Engineer: The target is 2-dehydropantoate 2-reductase from Synergistaceae bacterium: MEDFFLRTGIEYDIPEDMITSLWKKFMMNTGLNQTSAILGFTYGMMQRSPSARALMRSAMEEAAAAAGAEGISLGTREIDDCFRIMDMLGAEGKTSMLQDIEARRLTEVEAFAGTVVDIADRHGLAVPVNRTYLRQIRAMEESF

The starting design is a 70-residue minibinder: SSRRRKMTSEEFLAMFRLARALAKLAQEVREMIKEVEENGDDEELKEELEEIYNALMKLLKKVIKELFKQ

Here is the predicted structure of the unmutated complex.
């Protein structure tokens, strides 16, 4: 039914898909942007490092749990999609958060790890990776 | 890079919840439009619901854009 409306030129954006995409983008930012900023890694270095990929996955799993507490289902498929996207990025590119760190600018850590921690605290979830990231990036920012 | 003030976690989460509320309301209005169409009788109500749906979707898109704006 919705697919038919999209083909006929009636409103073609589906609000439920936009919300899922929003939370998936949030999850990717918490994993990729924060891990790369802490390590000082380009996309290529993230792509080639099994340990960096494991950190990214751990951070994203916590963001997915936070999304779940807010009623949004993100699972292994969505996490694997984030890795597919990262694996297509140009190897010498840098996340916006790494660029902020290199420029000694305040980052979006409060919006990312901060939000994961805030949701987790309200729901009694453990999010040790993002809590550590929040502390690490705040410590960097304090030195700027 | 262009800079605006960085959002706090409270502001970011409030924007997430606003986006979700707008999407849920848009879904409900879409279903009302379908019911009016299926019952076939109130073109004025249909047109009003369509205007509301479009305004909700426009605002939803703006909220999402703000969340990831640099």
């Amino acid at each position: 039914m919705e697919d038919f409306f999209l083909r006929t030129g009636i409103e073609y954006d589906i609000p439920e898909d936009m919300i899922t995409s929003l939370w998936k983008k949030f999850m990717m930012n918490t994993g990729l942007n924060q891990t790369s900023a802490i390590l000082g890694f380009t996309y290529g270095m993230m792509q080639r490092s099994p340990s960096a990929r494991a950190l990214m996955r751990s951070a994203m799993e916590e963001a997915a749990a936070a999304a779940g507490a807010e009623g949004i289902s993100l699972g292994t498929r969505e996490i694997d999609d984030c890795f597919r996207i990262m694996d297509m990025l140009g190897a010498e590119g840098k996340t916006s958060m790494l660029q902020d760190i290199e420029a000694r600018r305040l980052t979006e850590v409060e919006a990312f790890a901060g939000t994961v921690v805030d949701i987790a605290d309200r729901h009694g979830l453990a999010v040790p990776v993002n809590r550590t990231y929040l502390r690490q990036i705040r410590a960097m920012e304090e030195s700027f | 890079s262009s800079r605006r003030r960085k959002m706090t976690s409270e502001e970011f989460l409030a924007m997430f919840r606003l986006a979700r509320a707008l999407a849920k309301l848009a879904q409900e209005v879409r279903e009302m439009i379908k019911e009016v169409e299926e019952n076939g009788d109130d073109e004025e109500l249909k047109e009003e619901l369509e205007e509301i749906y479009n305004a909700l979707m426009k605002l939803l898109k703006k909220v999402i854009k703000e969340l990831f704006k640099q």

What is the site like?

Analyst: It is mostly helical. The target offers nonpolar residues, including P15, M18, I19, L22, W23, F26 and F112, alongside acidic D13, E16, E70 and D100. The binder meets them with two helices and an N-terminal loop. All structures and binding outcomes here come from calculation, not experiment.

Engineer: Each step swaps binder residues in the baseline, the best design so far. What does Q27→E do?

Analyst: It ties in silico and is not kept. Q27, in helix 1, hydrogen-bonds to target E16. Glutamate bonds to that residue's backbone but puts like charges together, and binder R30 loses its salt bridge to E16.

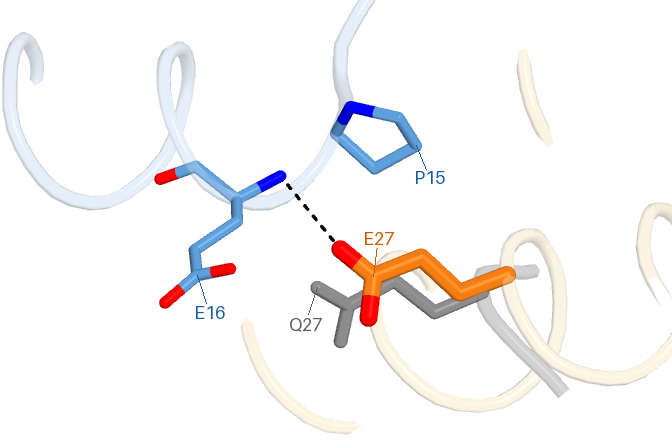
Q27→E beside target P15 and E16, with the old side chain gray, the new one orange and target residues blue. Each close-up shows one of several predicted models, with close polar atoms joined by dashes; some don't hold up in repeat predictions, and the text doesn't count them.

Engineer: And M7→Y, S9→E, L13→V and M57→L?

Analyst: The calculation strongly disfavors them, finding no reliable pose. M7 only grazed the target, while S9 lay against target G114, L13 against I119, and M57 against D13 and P15. No single swap can be blamed.

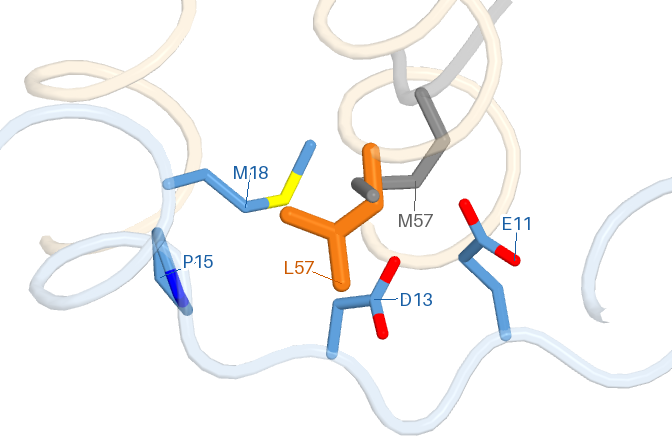
M57→L with target E11, D13, P15 and M18.

Engineer: What about K61→E, in helix 2?

Analyst: The calculation is indifferent, so lysine stays. Its salt bridges to target E11 and D13 vanish, and glutamate merely brushes M18. Those bridges apparently add little, perhaps because water competes for the charges.

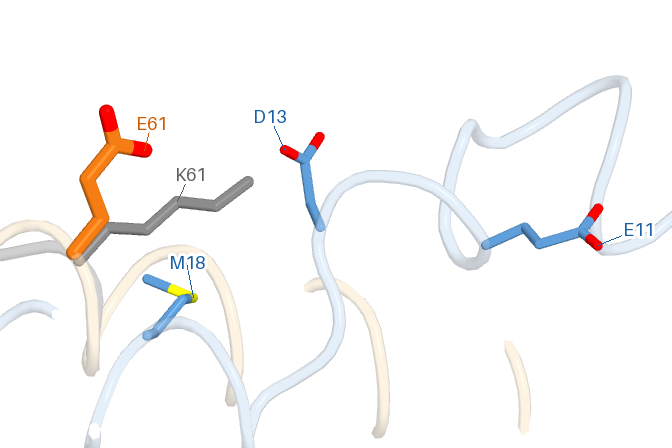
K61→E with target E11, D13 and M18.

Engineer: How does F16→K fare?

Analyst: It underperforms badly in silico, with no dependable pose. F16, in helix 1, sat against target L22, W23 and F26. Burying a charge among those nonpolar side chains is probably too costly.

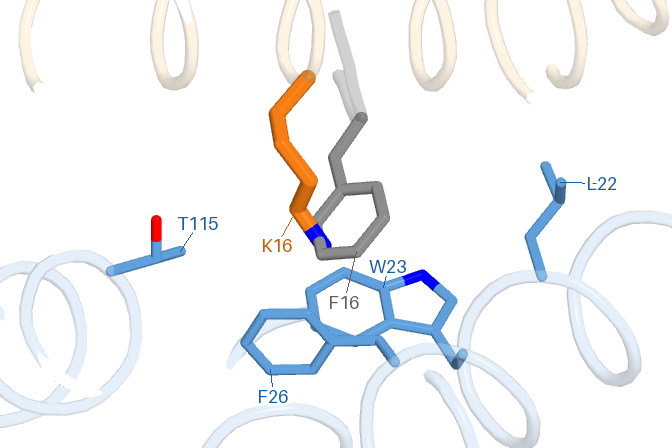
F16→K with target L22, W23, F26 and T115.

Engineer: And K6→I, in the loop?

Analyst: It comes out level and is dropped. Isoleucine still touches target L106 and T107 but gives up E108 and the salt bridge to D100, so that bridge seems dispensable.

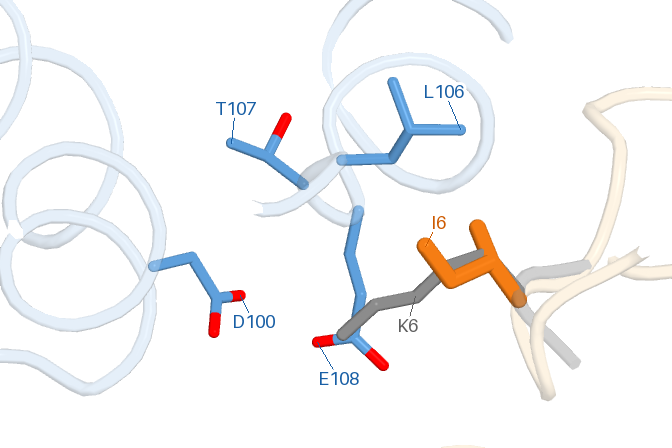
K6→I with target D100, L106, T107 and E108.

Engineer: Suppose we combine F12→Y, L13→A, F16→Y and L67→Q.

Analyst: The set matches the baseline in silico without replacing it. Y16 retains target L22, W23 and F26 and adds T115, suggesting room for a hydroxyl. Y12 keeps target A111 and gains E110, but leaves F26, F112 and T115. A13 trades target I119 for D118, and Q67 stays on L22. Gains and losses may cancel.

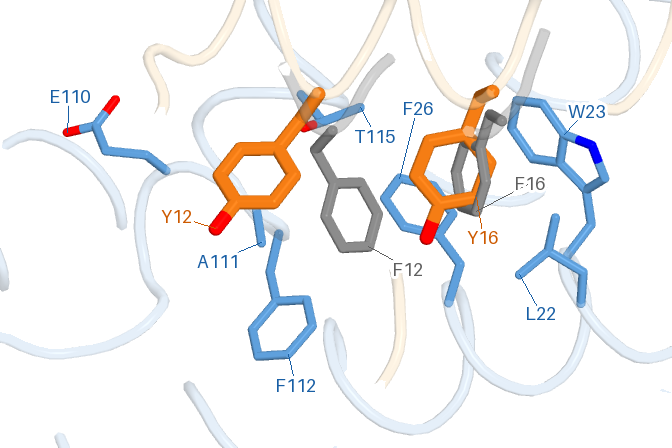
F16→Y and F12→Y with target L22, W23, F26, A111, F112 and T115.

Engineer: What follows from M57→A, K61→E and F68→L?

Analyst: They underperform in silico. The pose shifts, and binder A23, A26 and Q27 come off target P15. A57 moves to target Y12 and I14, while L68 keeps L22 and K25 but loses F26. K61→E was neutral alone, so the smaller nonpolar side chains may be responsible.

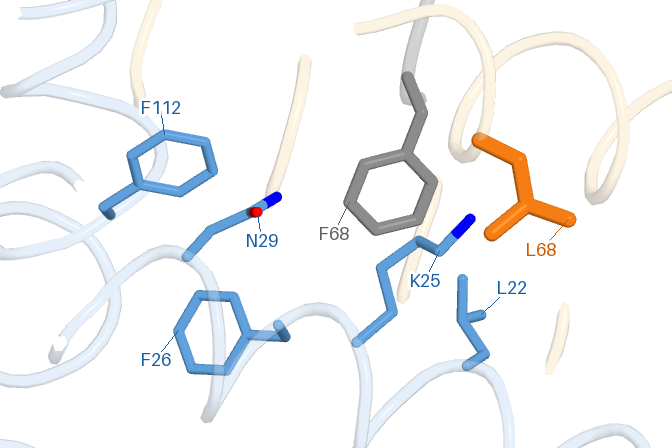
F68→L with target L22, K25, F26, N29 and F112.

Engineer: Next, R3→Y, R20→N, A23→Y and L60→V?

Analyst: These are heavily disfavored by the calculation, which settles on no trustworthy pose. R3 lay by target R105, R20 bonded to the E70 backbone, and both A23 and L60 touched P15. Tyrosine might crowd that proline and valine fall short of it, but neither effect is isolated.

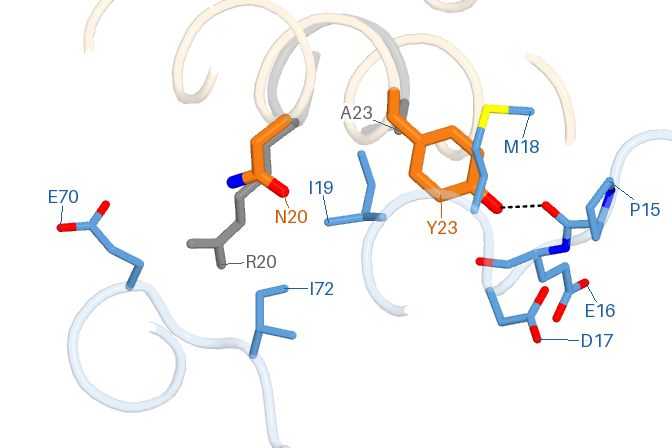
A23→Y and R20→N with target P15, E16, I19, E70 and I72.

Engineer: How about T8→V, F16→K and R20→A?

Analyst: The trio underperforms severely in silico, leaving no credible pose. T8 hardly reached target E110, and alanine cannot make R20's side-chain hydrogen bond. F16→K alone did similar damage, so little can be inferred about the other two.

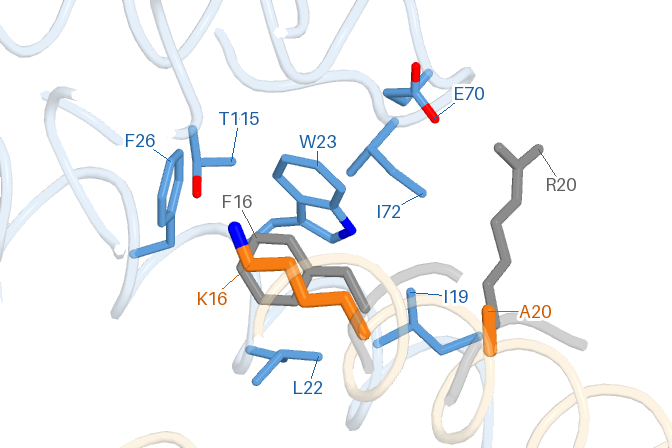
F16→K and R20→A with target I19, L22, W23, F26 and E70.

Engineer: What does Y53→F do, in helix 2?

Analyst: It outperforms in silico and becomes the baseline. Tyrosine rested on target E11, whereas phenylalanine meets I10, I14 and M18. Losing the hydroxyl plausibly suits those nonpolar neighbors. Binder R20 also takes over R17's salt bridge to target E70.

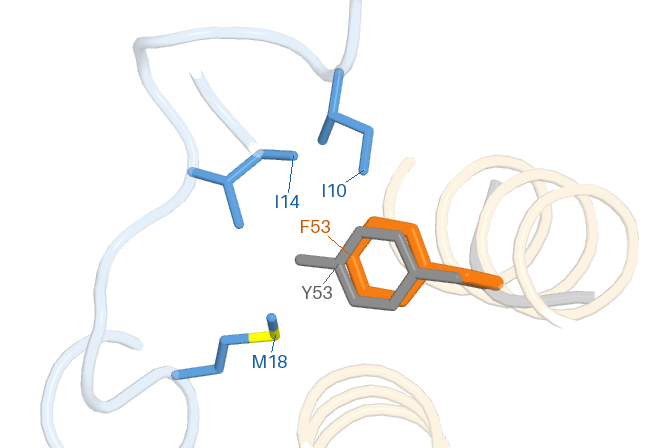
Y53→F with target I10, I14 and M18, the old binder laid onto the new pose.

Engineer: Then F12→M, F16→M and F53→Y?

Analyst: The calculation favors them, and all three carry forward, undoing the previous swap. M12 keeps target F26, A111, F112 and T115, while M16 holds W23 and F26 without L22. The pose shifts, Y53 touches target F5, and binder R17 regains E70. Flexible methionines may fit the aromatic surface better, though the credit cannot be divided.

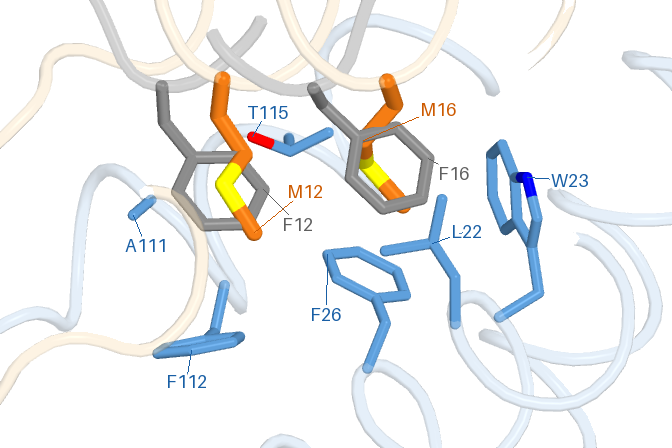
F12→M and F16→M with target L22, W23, F26, A111, F112 and T115.

Engineer: And R20→V, Q27→M, E50→K and M57→I?

Analyst: This set outperforms the baseline in silico and replaces it. V20 rests on target I19, giving up arginine's bond to the E70 backbone. M27 stays against target P15 and E16 without glutamine's hydrogen bond. I57 adds target M18 to D13 and P15, and K50 makes no lasting contact. Together they suggest that nonpolar packing is worth more here than those hydrogen bonds.

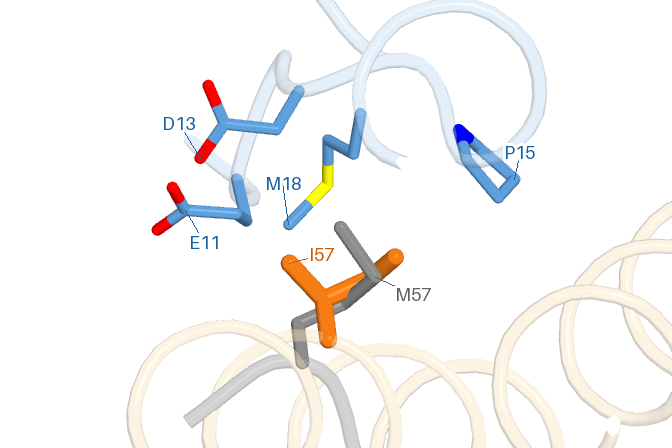
M57→I with target E11, D13, P15 and M18.

Engineer: What happens with L25→Q, E51→K and L67→V?

Analyst: They are sharply disfavored by the calculation. The binder adopts a different pose, with Q25 hydrogen-bonding to target K25, N29 and E108, K51 skimming S21, and V67 off L22. Binder L25 had no stable target contact, so it may have supported the fold, but the cause is unresolved.

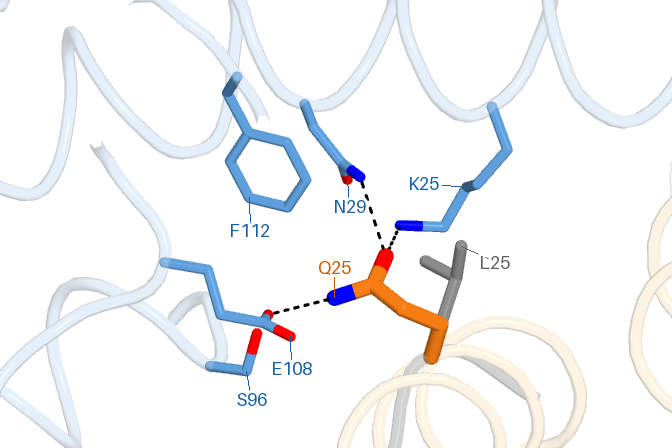
L25→Q with target K25, N29, S96, E108 and F112, the old binder laid onto the new pose.

Engineer: And F68→E, late in helix 2?

Analyst: It draws even in silico, so phenylalanine remains. The ring touched target L22, K25, F26 and F112. Glutamate keeps only K25, forming a salt bridge that may offset the lost packing.

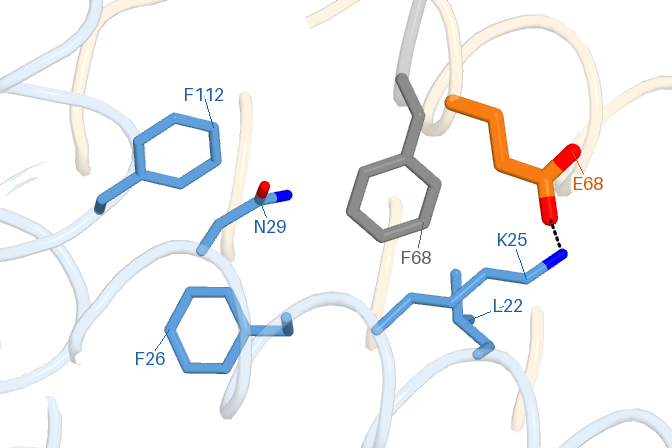
F68→E with target L22, K25, F26, N29 and F112.

Engineer: What of S2→N, E28→A and L59→E?

Analyst: The calculation sees no real difference, and the baseline stands. None of these positions holds a steady target contact before or after, which probably explains it.

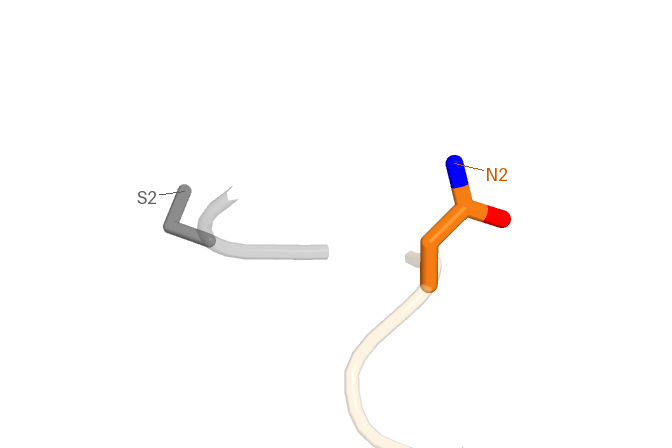
S2→N with no target residue near enough to draw, the old binder laid onto the new pose.

Engineer: How do A23→Y, K34→M, Y53→M and K61→Y fare?

Analyst: They underperform in silico and are discarded. Y23 keeps target I19, gains I14 and bonds to the E16 backbone, but leaves P15, as do binder A26 and M27. Y61 exchanges the bridge to target D13 for Y12 and M18. M53 barely reaches the target, and M34 stays clear. Bulk at 23 may push helix 1 off the proline, though that swap is never tried alone.

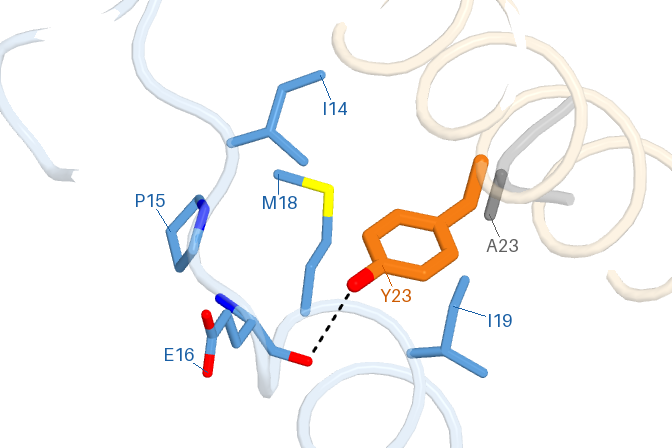
A23→Y with target I14, P15, E16, M18 and I19.

Engineer: Which design is best overall?

Analyst: The one carrying F12→M, F16→M, R20→V, Q27→M, E50→K and M57→I. It far outperforms the start in silico, and its interface is predicted with confidence: SSRRRKMTSEEMLAMMRLAVALAKLAMEVREMIKEVEENGDDEELKEELKEIYNALIKLLKKVIKELFKQ

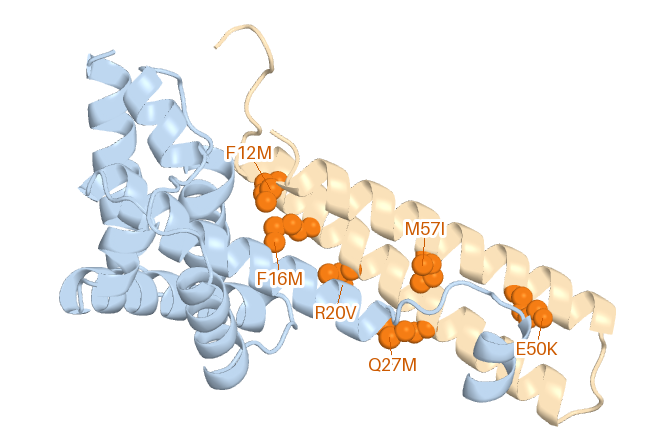
The final complex, with the target pale blue, the binder pale orange and side chains that differ from the start as orange spheres.

Engineer: So what does this target want?

Analyst: The predictions favor broad nonpolar coverage. Binder positions 12 and 16 need sizable uncharged side chains against target F26, F112 and W23, with methionines in the best design and aromatics tolerated. Binder V20, A23, A26 and M27 cover target I19 and P15, while I57, L60, I64 and L67 line P15, M18 and L22.

Salt bridges from binder 6 and 61 appear optional, and 68 accepts either phenylalanine or a glutamate paired with target K25. Those from binder R17 and R30 to target E70 and E16 persist, but are never tested by a direct swap. The clearest thing to avoid is lysine at 16. More tentatively, since the evidence comes from combined swaps, the predictions favor keeping 23 small and not shrinking the nonpolar side chains at 57, 60 and 67.